# Single-residue changes in a nanobody designed against RimM

The target is ribosome maturation factor RimM from Gammaproteobacteria.

Target sequence: MPVAERWVVLGRVTGAYGVRGWVKVRSYTQPADNILRYTPWWIAQQGGQKEYPVVSGRVQGGFVVAQLAGLDVREAAMALAGSAISAPRSLLPPLPAGEYYWSDLIGLKVVNQEGVDFGTVTRLFETGANDVLVVDDGETERFIPYVFGMYVSAVDLEAGLMRVDWDADF

Starting nanobody, numbered sequentially along the chain: EVQLVESGGGLVQPGGSLRLSCVGSGRTFSIILMGWYRQAPGQEPEFLARIFKEGLIEYADSVKGRFTISRDLAKSTVYLQMDYLKPEDTAVYYCNAWLRDNLTEAWGQGTQVTVSS

Folding the sequences together gives this model.
């Protein structure tokens, strides 16, 4: 790999759907079915990632189901359960200002307006309202709603930094 | 595991007020935020308000200025004060909490609010 490629985790296989090799997927895209547009998927397996073109898919009861090229039986789909679904960042469209993929945000160092170091973004979760950042410095976990222009004032992916409007004692 | 129980729903005239309560029990120390949602028949659930353990409060634009969330930490209870109620506020109101352990949700059973003359 002569040039380092940034990879974005788009979702995770949660299991098989049916007996014809379809997979259930927890999507991290908005809307959830956008994950189907980012073909092919690279899915983590023993020994590395394997490329799977997306043949078909749809939203089903709060998760995405997808048909992947080369998966024809339930056992093959079940073997992928728990695996991350990724794509190269270059494959994905740019986002509007203030919007970022979750994988872009995980790992960023978080400081408040006064320069206090809150640690790093370790996780996010979706609530039906704004997404919530989990920020952890090894001692304290903080739960900060992701609202650019209100609680999050800057994101600098090149510097690996997020600035928040959040009191250290809050 | 956390259990949530709502109360305070009922029938009220347009322009009236109502105060909902949600009492948490069980592993309440693991709660990281609590909030209120509502759902009218045939509609998607709608976020209304939430309060983080650190005290931050967020409101949906549709209720900002009319609804007020508050809490009593010692009782693991959140309240929703609803003022200037309109027929459009008619719905089942649900309490929600997010838990630190595996970032799971707890939901109450819901309480009916009906605004009509």
């Amino acid at each position: 790999m002569p040039v380092a490629e940034r990879w974005v985790v788009l979702g995770r296989v949660t299991g098989a759907y049916g007996v014809r090799g379809w997979v259930k997927v927890r999507s991290y895209t908005q809307p959830a079915d956008n994950i189907l547009r980012y073909t092919p998927w690279w899915i983590a397996q023993q020994g590395g990632q394997k490329e799977y073109p997306v043949v078909s898919g749809r939203v089903q009861g709060g998760f995405v189901v997808a048909q992947l090229a080369g998966l024809d039986v339930r056992e093959a789909a079940m073997a992928l359960a728990g695996s991350a679904i990724s794509a190269p960042r270059s494959l994905l469209p740019p986002l509007p200002a203030g919007e970022y993929y979750w994988s872009d945000l995980i790992g960023l160092k978080v400081v408040n307006q006064e320069g206090v170091d809150f640690g790093t973004v370790t996780r996010l979760f979706e609530t039906g309202a704004n997404d919530v950042l989990v920020v952890d410095d090894g001692e304290t976990e903080r739960f900060i709603p992701y609202v650019f222009g209100m609680y999050v004032s800057a994101v600098d992916l090149e510097a690996g930094l997020m600035r928040v409007d959040w009191d250290a004692d809050f | 595991e956390v259990q949530l129980v709502e109360s305070g729903g009922g029938l009220v005239q347009p322009g009236g007020s109502l105060r909902l309560s949600c009492v948490g029990s069980g592993r309440t120390f693991s709660i990281i935020l609590m909030g209120w949602y509502r759902q009218a028949p045939g509609q998607e659930p709608e976020f209304l308000a939430r309060i983080f353990k650190e005290g931050l409060i967020e409101y949906a634009d549709s209720v900002k200025g009319r609804f007020t969330i508050s809490r009593d930490l010692a009782k693991s209870t959140v309240y929703l004060q609803m003022d200037y109620l309109k027929p459009e506020d008619t719905a089942v109101y649900y309490c929600n909490a997010w838990l630190r352990d595996n970032l799971t949700e707890a939901w109450g059973q819901g309480t009916q609010v009906t605004v009509s003359s």

All structures, and the effect of every change on binding, are computed rather than measured.

## 1. Leu103→Val

It would seem that Leu103→Val, in CDR3, leaves predicted affinity for the target lower. Neither the starting nanobody nor this shorter-chained variant docks reliably, so no contact explains the drop. The starting sequence remains the working design.

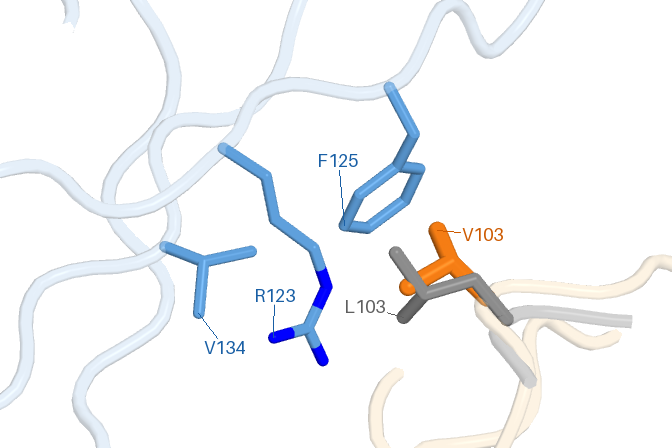
Leu103→Val near target Arg123, Phe125 and Val134, with the old side chain gray, the new one orange and target residues blue. These views use one predicted model apiece and draw its polar contacts as dashes; only those that persist from model to model count as bonds in the text.

## 2. Arg100→Asp

Arg100→Asp, when placed in the working design, leaves modelled binding about where it was. The change reverses a charge in CDR3, but with no dependable placement for either version, it says little about this position. Arginine stays.

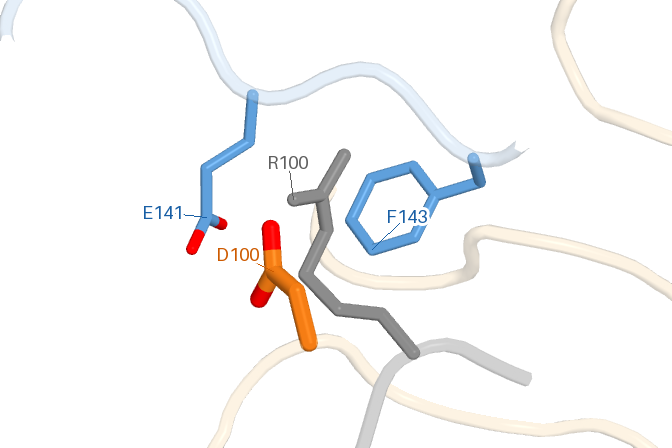
Arg100→Asp near target Glu141 and Phe143.

## 3. Leu103→Trp

According to the prediction, Leu103→Trp makes the binder far better at holding the target. The nanobody now adopts a defined pose, with Trp103 against the target's Arg123, Phe125, Val134 and Phe143. The broad indole ring probably covers this largely hydrophobic strand surface in a way that leucine and valine cannot. The change enters the working design.

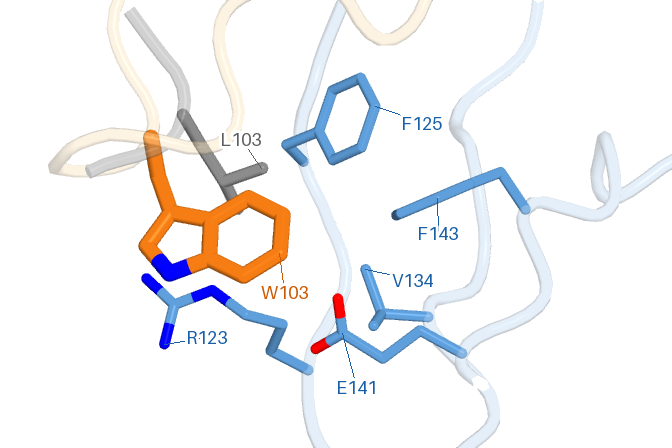
Leu103→Trp with target Arg123, Phe125, Val134, Glu141 and Phe143.

## 4. Glu54→Ser

Glu54→Ser, in CDR2, appears to raise predicted affinity. Both side chains touch the target's Phe170, so the contacts alone do not account for the gain. A small neutral residue may sit more easily than a carboxylate beside this aromatic ring and the acidic stretch preceding it. Ser54 is carried forward.

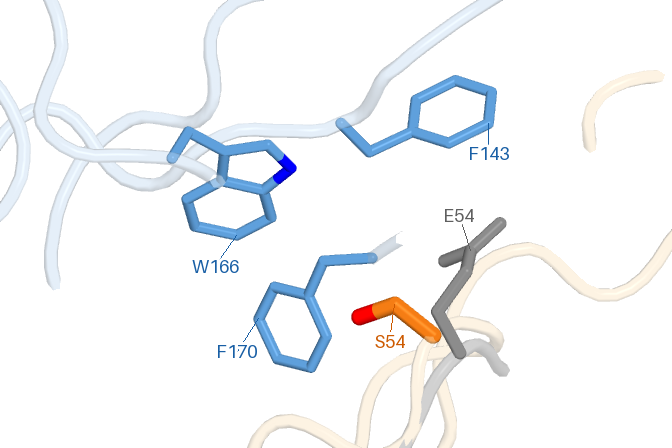
Glu54→Ser with target Phe143, Trp166 and Phe170.

## 5. Leu33→Ile

Placed in the working design, Leu33→Ile leaves computed binding essentially unchanged. This CDR1 residue rests against the target's Phe125 in both versions, and the two isomers seem to offer the ring a similar nonpolar surface. Leucine is retained.

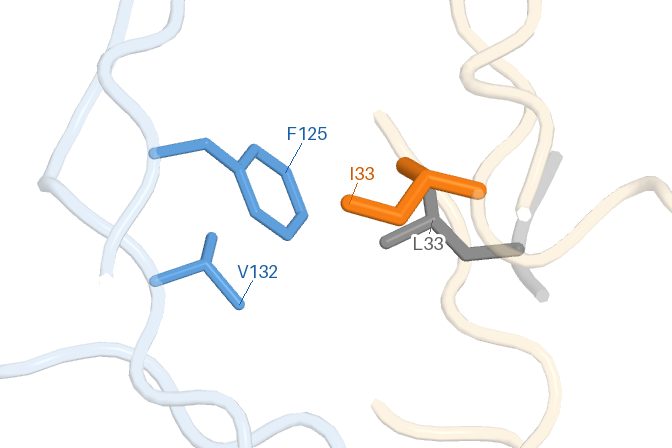
Leu33→Ile with target Phe125 and Val132.

## 6. Arg50→Trp

By the prediction, Arg50→Trp makes the binder much worse at holding the target. Arg50, in CDR2, hydrogen-bonds to the target's Thr127 and the backbone of Asn130. Tryptophan only leans on Thr127, and a new hydrogen bond from binder Glu58 to target Asn130 does not make up the loss. This polar loop seems to suit a long, flexible donor better than a rigid ring. Arg50 stays.

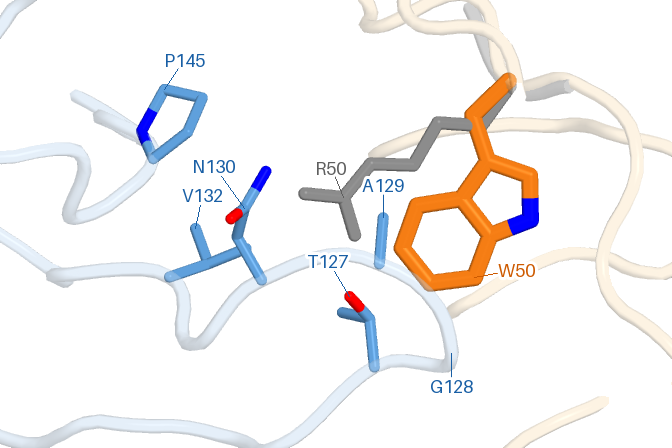
Arg50→Trp with target Thr127 through Asn130, Val132 and Pro145.

## 7. Ile32→Leu

It would seem that Ile32→Leu leaves predicted affinity far lower. Ile32, in CDR1, lies against the target's Phe125 and Phe143, whereas the leucine variant has no reliable placement. Size and hydrophobicity are conserved, so the position of the branch probably matters, either for fitting these rings or for shaping the binder's loop. The change is discarded.

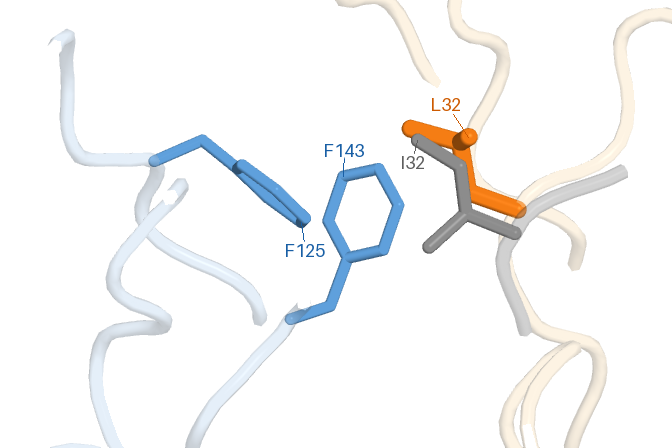
Ile32→Leu with target Phe125 and Phe143.

## 8. Leu56→Val

Leu56→Val, introduced into CDR2, leaves modelled binding roughly where it was. Leucine touches the target's Pro145, Tyr151, Trp166 and Phe170. Valine gives up the proline but keeps the aromatic partners, which may matter more, while binder Glu58 gains a hydrogen bond to target Asn130. The working design keeps leucine.

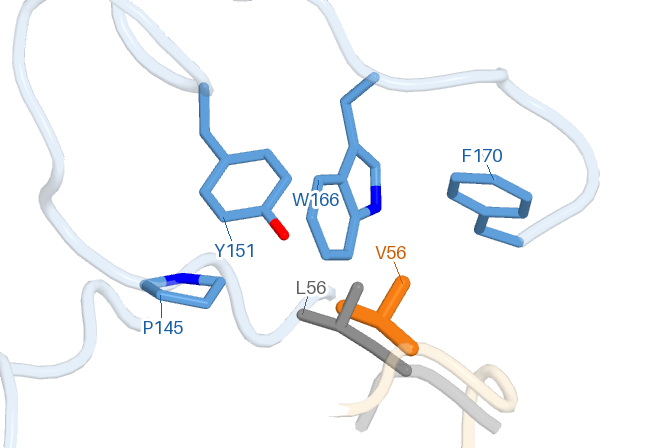
Leu56→Val with target Pro145, Tyr151, Trp166 and Phe170.

## 9. Phe52→Gly

According to the prediction, Phe52→Gly greatly weakens the binder's hold on the target. The CDR2 phenyl ring covers the target's Val132, Phe143 and Pro145, and without it the nanobody no longer settles into a clear pose. Glycine presumably leaves this hydrophobic patch bare and may also loosen the loop. Phe52 is retained.

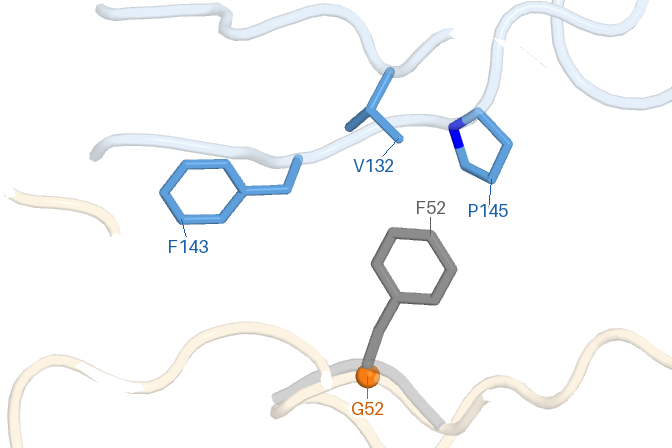
Phe52→Gly with target Val132, Phe143 and Pro145, the variant laid onto the earlier design's pose.

## 10. Trp98→Ser

Trp98→Ser, in CDR3, appears to lower predicted affinity sharply. Tryptophan lies across the target's Phe125 and Thr127, while the serine variant cannot be placed with any certainty. A small hydroxyl side chain probably cannot replace the ring's reach or its nonpolar area. Trp98 stays.

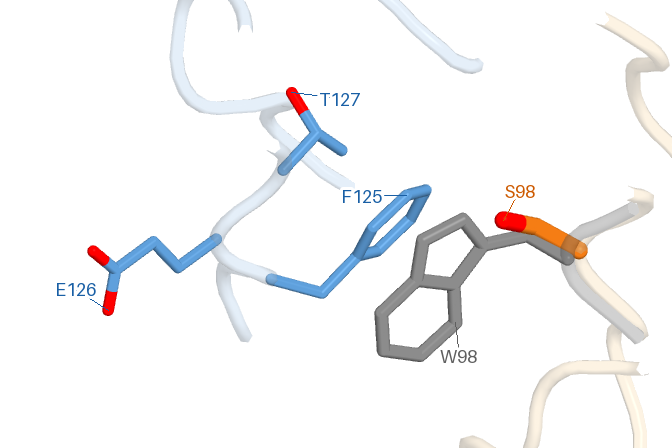
Trp98→Ser with target Phe125, Glu126 and Thr127, the variant laid onto the earlier design's pose.

## 11. Leu33→Val

Leu33→Val, when placed in the working design, shifts computed binding strongly for the worse. Valine only grazes the target's Phe125, which leucine and isoleucine both meet fully. Because isoleucine is also β-branched and is tolerated, the missing carbon is a likelier cause than the branching. Leucine remains.

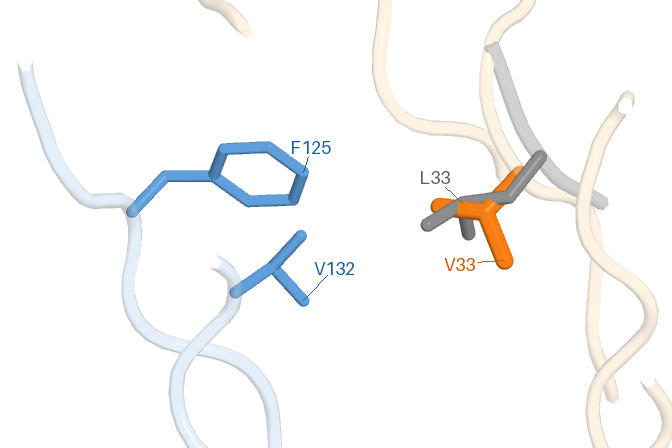
Leu33→Val with target Phe125 and Val132.

## 12. Phe52→Arg

The prediction has Phe52→Arg making the binder far worse at holding the target. The nanobody moves to a different pose, in which Arg52 hydrogen-bonds to the backbone of the target's Pro94 and touches Pro96. Together with the glycine result, this suggests that the original Val132, Phe143 and Pro145 patch needs nonpolar bulk, which a long charged side chain does not supply. The change is not kept.

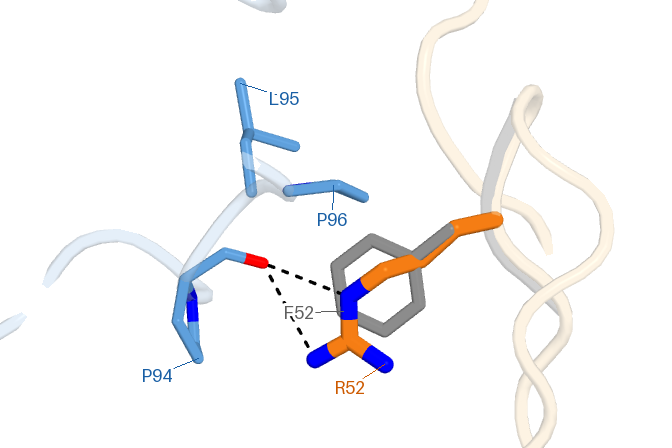
Phe52→Arg with target Pro94, Leu95 and Pro96, the old binder laid onto the new pose.

## 13. Arg100→Lys

It would seem that Arg100→Lys leaves predicted affinity lower. Arginine both forms a salt bridge with the target's Glu141 and lies against it, whereas lysine keeps only the salt bridge. The flat guanidinium group may add useful contact beyond its charge. Aspartate's earlier lack of effect came in a design without a stable pose, where this pairing may not have formed. Arg100 stays.

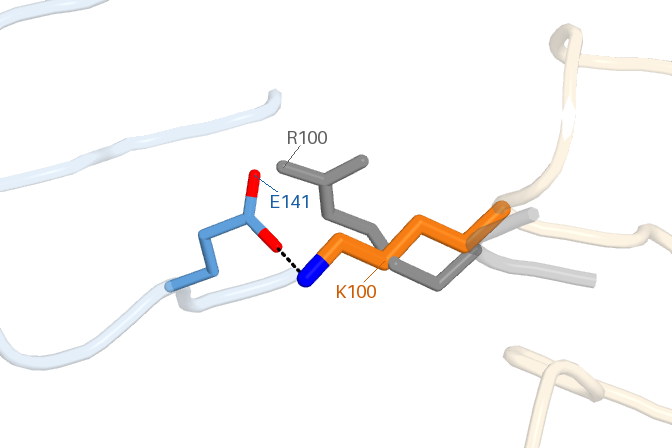
Arg100→Lys with target Glu141.

## 14. Glu58→Ile

In the working design, Glu58→Ile shifts modelled binding unfavorably. Either CDR2 side chain touches the target's Pro145, and the differences lie elsewhere. The binder's framework Tyr37 loses contact with target Gly128, and its hydrogen bond moves from that residue's backbone to the backbone of Thr127. Binder Arg50 gains nonpolar contact with Thr127 but loses its bond to the Asn130 backbone. Glutamate may help position this polar network, and it is retained.

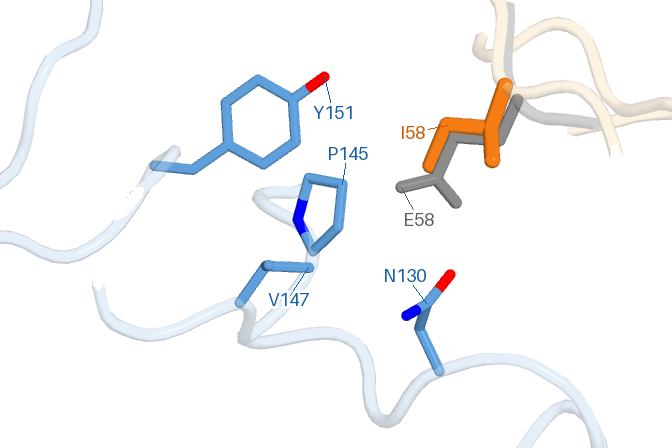
Glu58→Ile with target Asn130, Pro145, Val147 and Tyr151.

## 15. Leu56→Trp

According to the prediction, Leu56→Trp makes the binder better at holding the target. Like valine, tryptophan meets the target's Tyr151, Trp166 and Phe170 but not Pro145. The gain comes even though binder Arg50 loses its hydrogen bond to the backbone of target Asn130. A large ring probably engages the aromatic cluster more fully than either aliphatic side chain. Trp56 joins the working design.

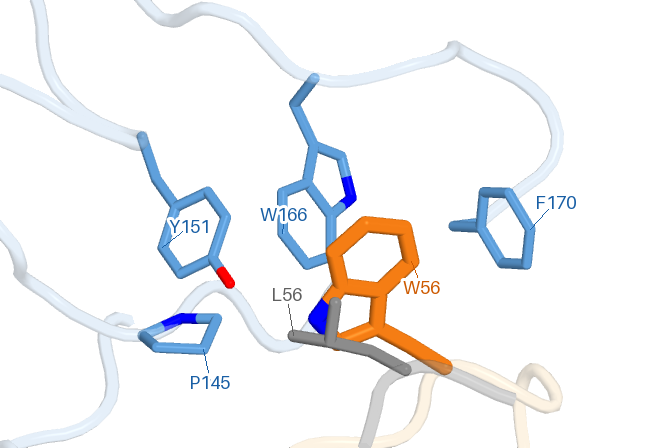
Leu56→Trp with target Pro145, Tyr151, Trp166 and Phe170.

## 16. Arg50→Lys

Arg50→Lys appears to reduce predicted affinity. Lysine keeps the hydrogen bond to the target's Thr127 and adds one to Asn130, as does binder Glu58, but binder Trp98 loses contact with Thr127. Extra hydrogen bonds evidently do not guarantee a better fit. With tryptophan also disfavored, arginine's particular shape and charge may best match this loop. Arg50 is retained.

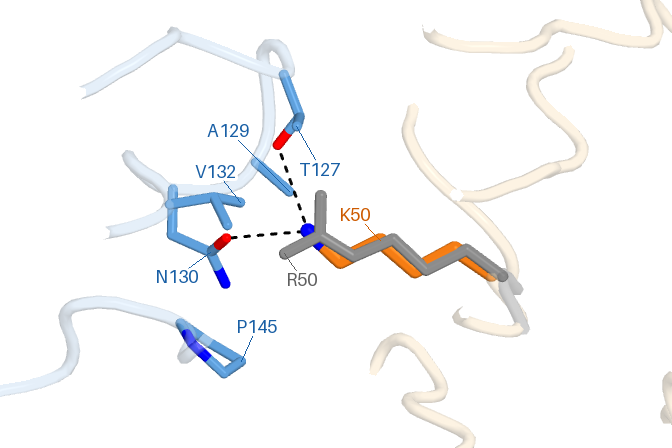
Arg50→Lys with target Thr127, Ala129, Asn130, Val132 and Pro145.

## 17. Asp101→Glu

Asp101→Glu, when placed in the working design, leaves computed binding about where it was. Neither side chain at this CDR3 position makes lasting contact with the target, so the added methylene probably has nothing to act on. Aspartate stays.

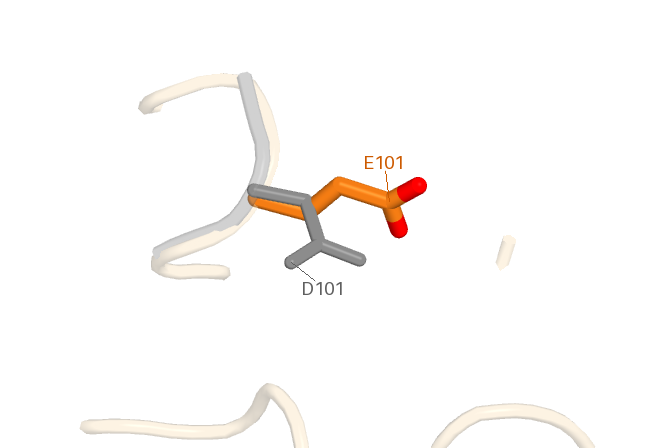
Asp101→Glu, with no target residue close enough to be drawn.

## The resulting design

The best design carries Glu54→Ser + Leu56→Trp + Leu103→Trp. It is predicted to bind far better than the starting nanobody, with a well-defined interface.

Final sequence: EVQLVESGGGLVQPGGSLRLSCVGSGRTFSIILMGWYRQAPGQEPEFLARIFKSGWIEYADSVKGRFTISRDLAKSTVYLQMDYLKPEDTAVYYCNAWLRDNWTEAWGQGTQVTVSS

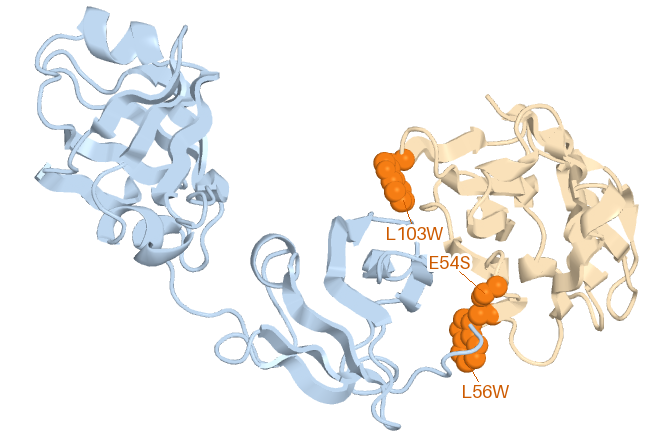
The whole final complex, with the target pale blue, the binder pale orange and side chains that differ from the start as orange spheres.

## What the predictions favor against RimM

The predictions favor close hydrophobic coverage of the target's strand surface around Phe125, Val132, Val134 and Phe143. Binder Trp103, Phe52 and Trp98 supply large rings, Ile32 supplies a specific branched shape, and position 33 accepts leucine or isoleucine. Against the target's Tyr151, Trp166 and Phe170 cluster, tryptophan is preferred at binder position 56, with serine favored over glutamate at 54.

At the polar margins, arginine is preferred at binder position 50, facing target Thr127, and at 100, facing Glu141. Binder Glu58 is worth keeping beside target Pro145. Framework Tyr37 and Phe47 meet the target's Gly128 and Ala129, although neither is varied here.

The predictions argue against removing the rings at binder positions 52 and 98, putting a positive charge at 52 or tryptophan at 50, and shortening 33 to valine. They also warn against assuming that conservative changes are harmless: leucine at 32 carries a large modelled cost, and lysine falls short of arginine at both 50 and 100.